# Engineering a minibinder against an ApeI dehydratase-like protein

The binder covered a mixed surface on its target, an ApeI dehydratase-like domain-containing protein from Enterobacterales. Helix and strand residues formed a largely hydrophobic patch, bordered by loops bearing aromatic, polar and charged side chains.

Target sequence: MLPTELARHQVDNRAELLLRVDPDLFWFRGHFPDQPLLPGVAQLDWVMHYGILLLAPNHHFAAVENIKFQQPILPGSTLCLRISWLAEKRQLTFSYARIAGASETVASSGKIGLC

Starting binder sequence: MHEPVAMKVEVITIEVAKELIEKLEEVIGIKLKMTEEEYEELKEILEELKEAGKPLEEVRVVPAEDGRRVVLVVSVGYDKDGNAEAYIDYMFMN

A model of the two together, with the target as the first chain:
């Protein structure tokens, strides 16, 4: 289940997506009962979805490296997802930043290997 | 789209880590290849998450008996009464 895509910018081996984290995403079920937060598995799923679709077609999830979940992402948040593809390493590099007005805070980052 | 596997905890022990993995194995239908060292590491991760006092998540990769690898995303949260709960979410790798 994907977020709402508000905007997309793609140049060469990079993509930047502005995403709305809809409060009704099934990802919030049980995570957590009185404190709904976007789970790390949803963040990885979205990086793989957009990264493969836009940058690395015909590839599959094979590895993770340096995954950091540093700040919680709340329902209704606006995120900027930035993905780069390095084909020689078969690796996506990503970051999620929370956007609030002119403010931008990195919430998570990491690398995903594809095969 | 899975709900995470959850378990209430008071004291994080190696037995808690093993029980959490057993619950996950029941949900996914596959045994994970966990060594005693990997259970100890999971225990330490859970302790650190509980001590942090906020819902952060940590990532681990473990092998399954069918030859696949599984990404575990581990966290500790709290209910309204301040009781800690340990959570594991997962993704399979190809």
């Amino acid at each position: 289940m994907l977020p709402t895509e508000l905007a997309r910018h793609q140049v060469d081996n990079r993509a930047e997506l502005l995403l709305r984290v809809d409060p009704d995403l099934f990802w919030f079920r049980g995570h957590f009962p009185d404190q709904p937060l976007l789970p790390g598995v949803a963040q990885l799923d979205w990086v793989m979805h957009y990264g493969i679709l836009l940058l690395a077609p015909n590839h599959h999830f094979a590895a993770v490296e340096n995954i950091k979940f540093q700040q919680p992402i709340l329902p209704g948040s606006t995120l900027c997802l930035r993905i780069s593809w390095l084909a020689e390493k078969r690796q996506l590099t990503f970051s999620y930043a929370r956007i609030a007005g002119a403010s931008e805070t990195v919430a998570s980052s990491g690398k995903i290997g594809l095969c | 789209m899975h709900e995470p596997v959850a378990m209430k905890v008071e004291v994080i022990t190696i037995e808690v880590a093993k029980e959490l993995i057993e619950k996950l194995e029941e949900v996914i239908g596959i045994k994970l290849k966990m060594t005693e060292e990997e259970y100890e590491e999971l225990k330490e991760i859970l302790e650190e998450l509980k001590e942090a006092g906020k819902p952060l998540e940590e990532v681990r990769v473990v092998p399954a008996e069918d030859g696949r690898r599984v990404v575990l995303v581990v966290s500790v949260g709290y209910d309204k009464d301040g009781n800690a709960e340990a959570y594991i979410d997962y993704m399979f790798m190809n």

The 94-residue binder laid its strand residues V71, V73, M91 and M93 across the patch, which included target V41, L44, M48, F61 and V64. Binder E57 reached target H31 and G40, while the binder's N-terminus lay along target F26 and R29 through H31.

All structures and binding effects described here were computed rather than measured. Each variant was made from, and compared with, the current lead, initially the starting binder.

## 1. K43V

With K43V, the binder was predicted to bind about as tightly as before. This position in its second helix made no lasting target contact as either lysine or valine. The mutation was not kept.

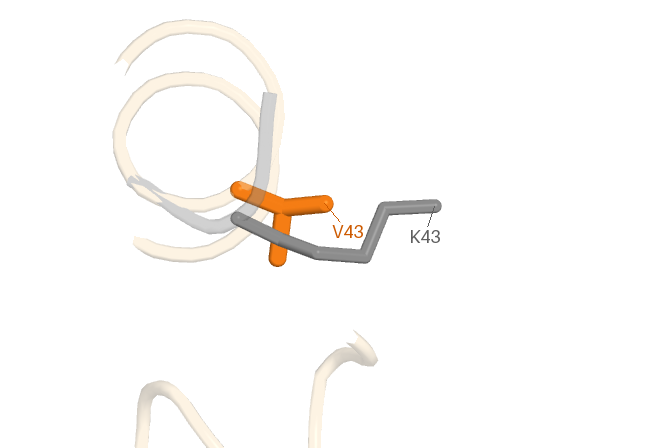
K43V, with no target residue near enough to draw; close-ups show old side chains in gray, new ones in orange and target residues in blue. Only one of the repeated predictions is pictured each time, with dashes for its possible hydrogen bonds; the text goes by what most predictions agree on, which may be fewer bonds.

## 2. L56I/S75D

Introduced into the binder, L56I/S75D left predicted affinity essentially conserved. Loop residue 56 still only grazed target F69 and Q70. On the third strand, S75 had skimmed target H31 and F32, whereas aspartate hydrogen-bonded to H31 and rested against F32. Gains here and elsewhere may have been offset as binder E3 and P4 lost their contacts. Neither mutation was retained.

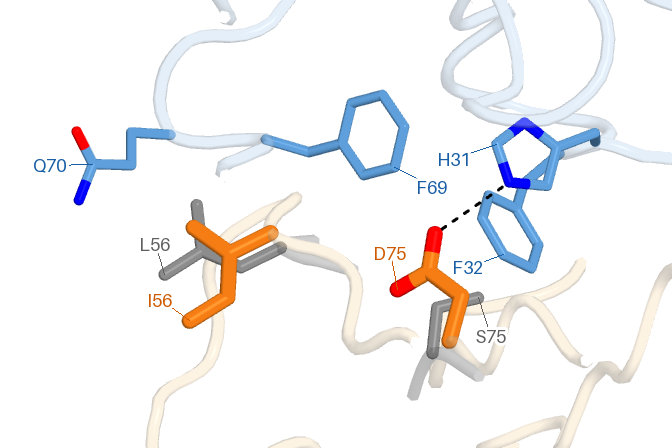
L56I/S75D with target H31, F32, F69 and Q70.

## 3. E3Y/M91E

Variant E3Y/M91E had far lower predicted affinity than the current lead and was discarded. Tyrosine lost the contact E3 had made with target R29. On the fourth strand, M91 had touched target V41, L44, D45, M48 and F61, but glutamate kept only M48 and F61. A carboxylate in this greasy patch, near acidic D45, was probably costly, although neither mutation was tested alone.

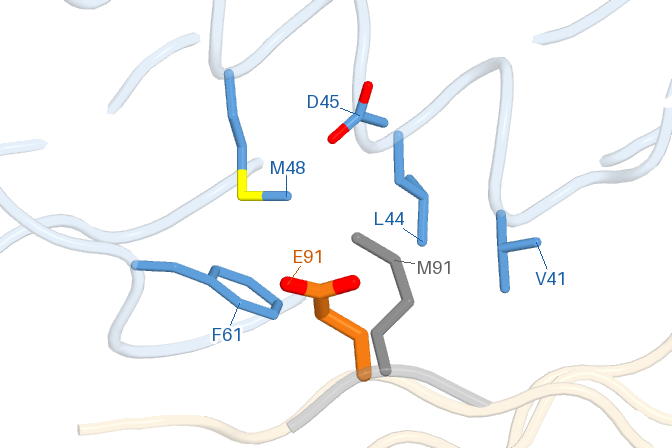
M91E with target V41, L44, D45, M48 and F61.

## 4. N94L

With N94L, modelled binding was about as tight, and the current lead stayed. The binder's last residue lost contact with target H60 but kept its hydrogen bond to target F61. That bond joined the backbones, so it presumably needed no particular side chain.

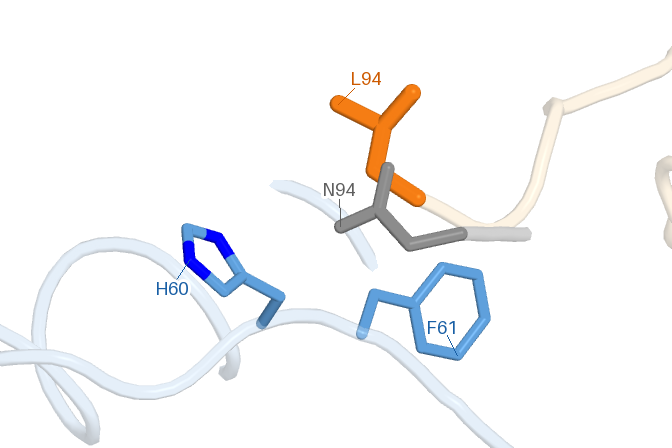
N94L with target H60 and F61.

## 5. M1G

Introducing M1G roughly conserved predicted affinity. Glycine gave up methionine's contact with target F26, and binder E3 and P4 also disengaged. Either the N-terminal contacts contributed little, or new ones, from binder K80 to target D34 and binder Y87 to target H31, compensated. The mutation was set aside.

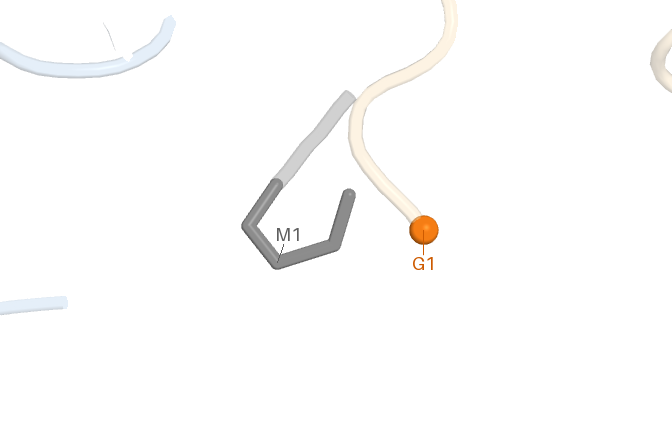
M1G, with the old binder overlaid on the new pose and no target residue near enough to draw.

## 6. N94I

Variant N94I was similar to the current lead in computed affinity and was not adopted. Like leucine, isoleucine lost target H60 while preserving the backbone bond to target F61, again suggesting that the main chain mattered more here.

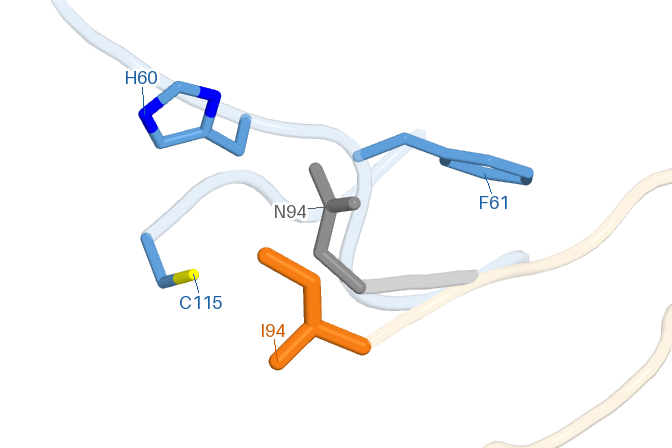
N94I with target H60, F61 and C115.

## 7. S75I/Y90L

With S75I/Y90L, the binder was predicted to bind far less tightly. Isoleucine pressed against target H31 and F32, which serine had only brushed, while residue 90 remained in marginal contact with target V41. Binder E57 lost its hydrogen bond to H31, and some N-terminal contacts disappeared. Nonpolar bulk may have disturbed the histidine's polar pairing, but this variant could not separate the mutations. Both were dropped.

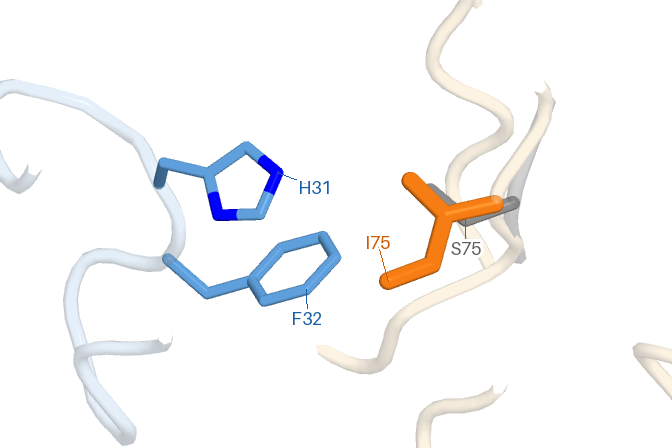
S75I with target H31 and F32.

## 8. P55S

Placed in a binder loop, P55S gave about the same predicted affinity. Proline's packing against target L37 was replaced by a serine hydrogen bond to target Q35, apparently an even trade. The current lead was unchanged.

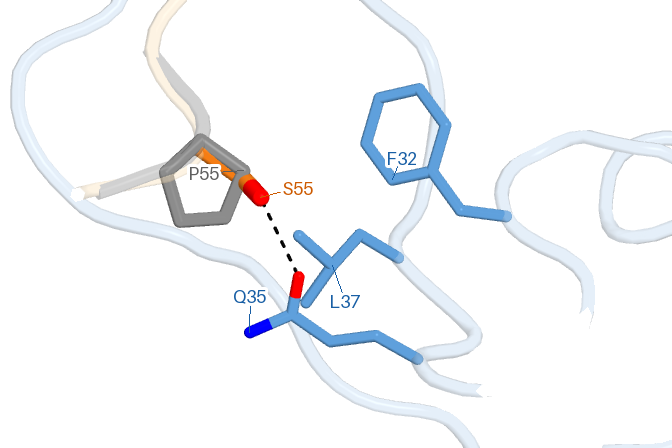
P55S with target F32, Q35 and L37.

## 9. E57L

Variant E57L had much lower computed affinity and was rejected. From its loop, glutamate had hydrogen-bonded to target H31 and the G40 backbone while lying against P39 and F69. Leucine retained only the F69 contact. Its side chain cannot accept hydrogen bonds, which likely explained the large loss.

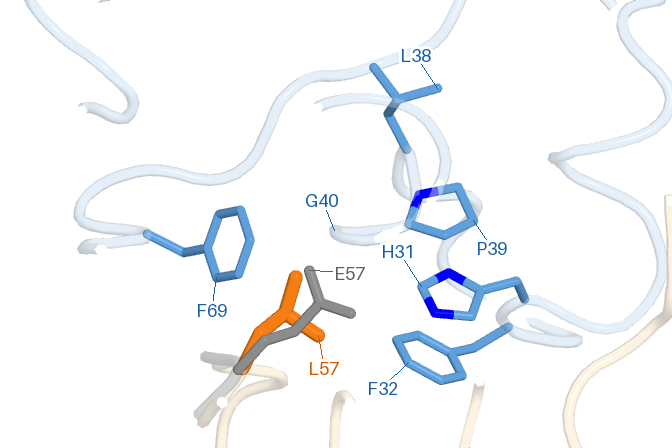
E57L with target H31, F32, L38, P39, G40 and F69.

## 10. Y90L

With Y90L alone, the binder was predicted to bind less tightly, so tyrosine stayed. Both side chains at this fourth-strand position scarcely reached target V41, and the contacts did not explain the decline. It was smaller than with S75I/Y90L, suggesting that S75I had added its own penalty.

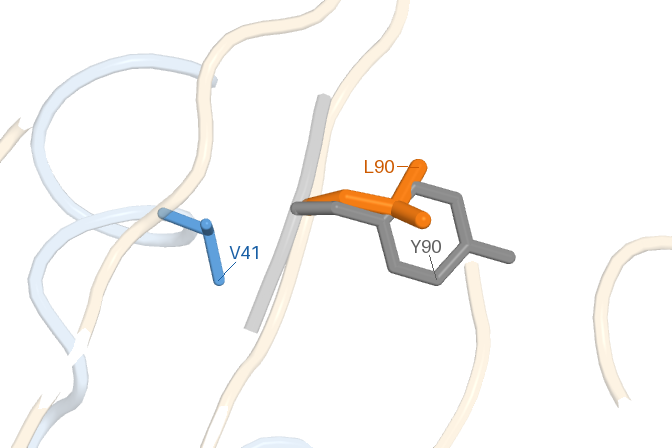
Y90L with target V41.

## 11. V71L

Introduced into the third strand, V71L improved predicted affinity. Valine had contacted target F61 and V64; leucine kept only V64, and binder V59 lost target F69. The longer side chain may have fitted the hydrophobic patch more comfortably, though the contacts alone did not account for the gain. This variant became the current lead.

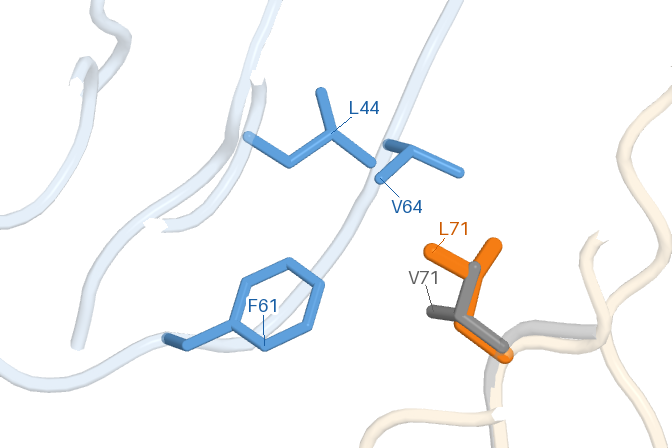
V71L with target L44, F61 and V64.

## 12. H2F/S75L

Variant H2F/S75L fell far below the new lead in predicted affinity and was abandoned. In this comparison, histidine and phenylalanine at binder loop position 2 both lay against target F26, W27, P39 and V41. L75 settled against target F32, and target H31 hydrogen-bonded to binder D89 instead of E57. The resemblance to S75I/Y90L cast suspicion on position 75 without isolating it.

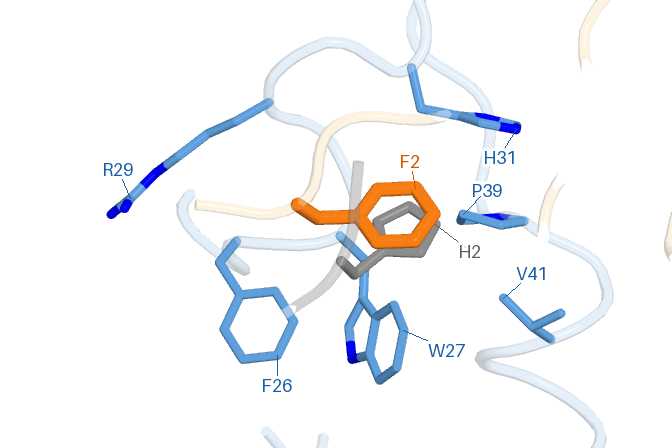
H2F with target F26, W27, R29, H31, P39 and V41.

## 13. D89W/N94Y

With D89W/N94Y, modelled binding was much weaker. On the fourth strand, D89 had touched target V41, and tryptophan extended to target W27, H31 and P39 as well. Meanwhile, binder H2 and E3 lost contacts with target F26, W27 and R29. Y94 kept the backbone bond to target F61. Replacing a small, charged group with a large ring was the likelier cause, but remained unproven. Neither mutation was kept.

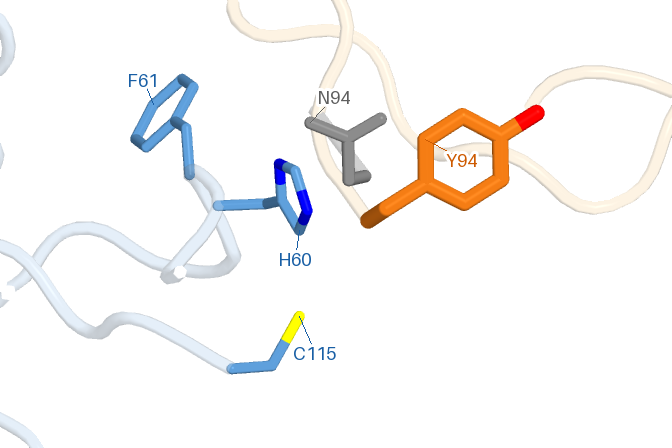
N94Y with target H60, F61 and C115.

## 14. S75L

Introduced alone, S75L severely compromised predicted affinity and was discarded. Leucine again leaned on target F32, binder E57 again lost its bond to target H31, and binder E3 and P4 shed contacts. S75L thus sufficed for a large loss without H2F. Since aspartate had been tolerated alongside L56I, this site appeared to suit small or polar side chains.

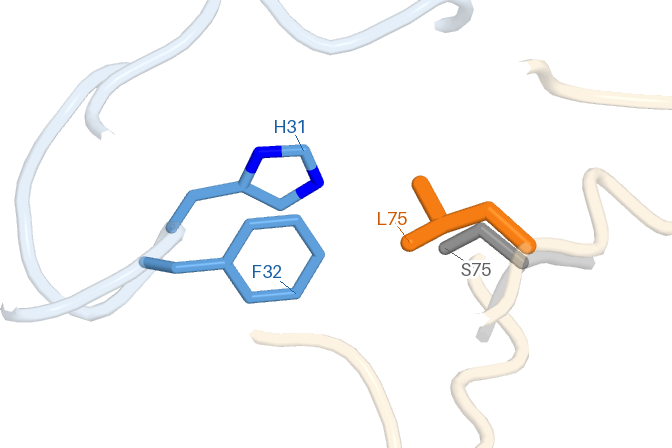
S75L with target H31 and F32.

## 15. D89V

Variant D89V had far lower predicted affinity than the current lead and was not retained. Valine still touched target V41, but despite new packing elsewhere, binder E57 lost its bond to target H31 and binder M91 lost target L44. Together with D89W/N94Y, this suggested that aspartate supported a polar environment near H31 that hydrophobic replacements could not.

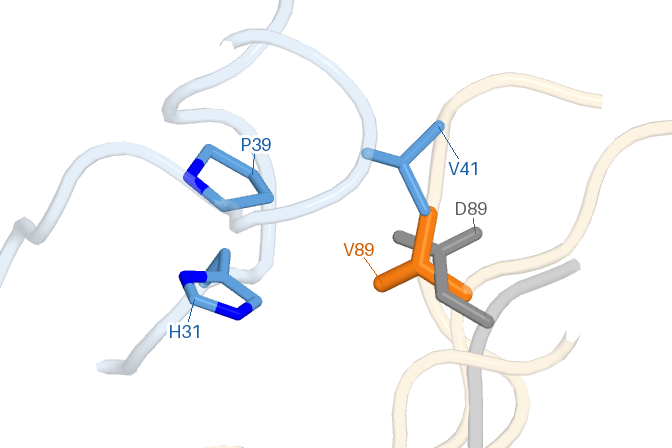
D89V with target H31, P39 and V41.

## 16. E58D

With E58D, the binder was expected to bind about as tightly, and the current lead stood. This second-strand residue kept its charge and had no persistent target contact in either form.

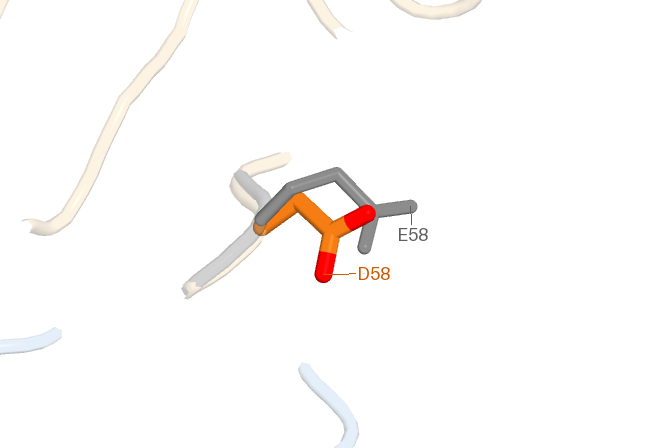
E58D, with no target residue near enough to draw.

## 17. V74L/E85S

Introduced together, V74L/E85S improved predicted affinity, and both were kept. Neither position, on the third and fourth strands respectively, steadily contacted the target before or after. Binder K80 gained packing against target D34, so an indirect adjustment of the loop between these strands was plausible. Neither mutation could be credited separately.

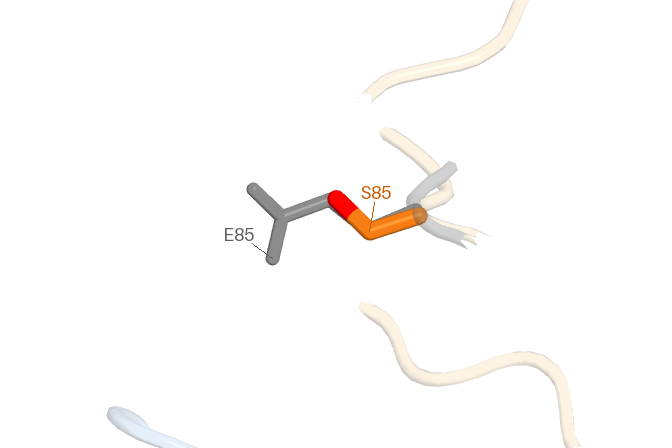
E85S, with no target residue near enough to draw.

## The final design

The best design overall was V71L/V74L/E85S. It was predicted to bind more tightly than the starting binder, with a confidently modelled interface.

Final binder sequence: MHEPVAMKVEVITIEVAKELIEKLEEVIGIKLKMTEEEYEELKEILEELKEAGKPLEEVRVVPAEDGRRVLLVLSVGYDKDGNASAYIDYMFMN

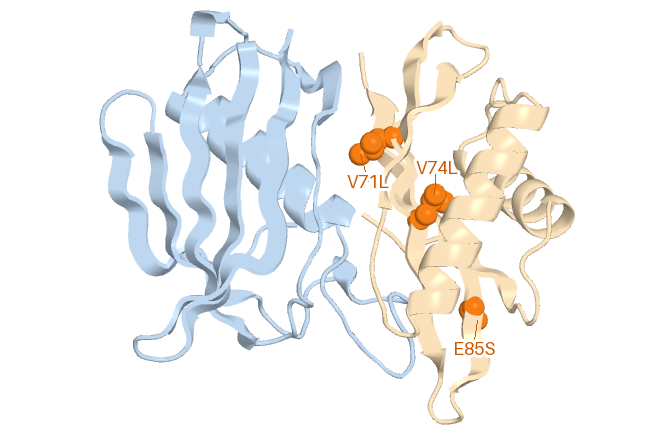
The whole final complex, with the target pale blue, the binder pale orange and side chains that differ from the start as orange spheres.

## What this target wants from a binder

The predictions favored hydrophobic side chains over the target's nonpolar patch: binder M91 against V41, L44, M48 and F61, and leucine over valine at binder position 71, against V64. Binder V73 and M93 also covered this patch but were never varied. A charge at binder position 91 looked best avoided, on the evidence of a double mutant.

Around target H31, the predictions favored polarity. The binder did best with glutamate at 57, bonded to target H31 and the G40 backbone, aspartate at 89, and serine or aspartate at 75. Every variant with a hydrophobic replacement at one of these positions had much lower predicted affinity, even when it added contacts.

Elsewhere on the binder, the predictions favored keeping Y90 and pairing L74 with S85, despite little or no direct target contact. Positions 1, 43, 55 and 58 tolerated the mutations tried, and position 94 accepted leucine or isoleucine with its backbone bond to target F61 intact.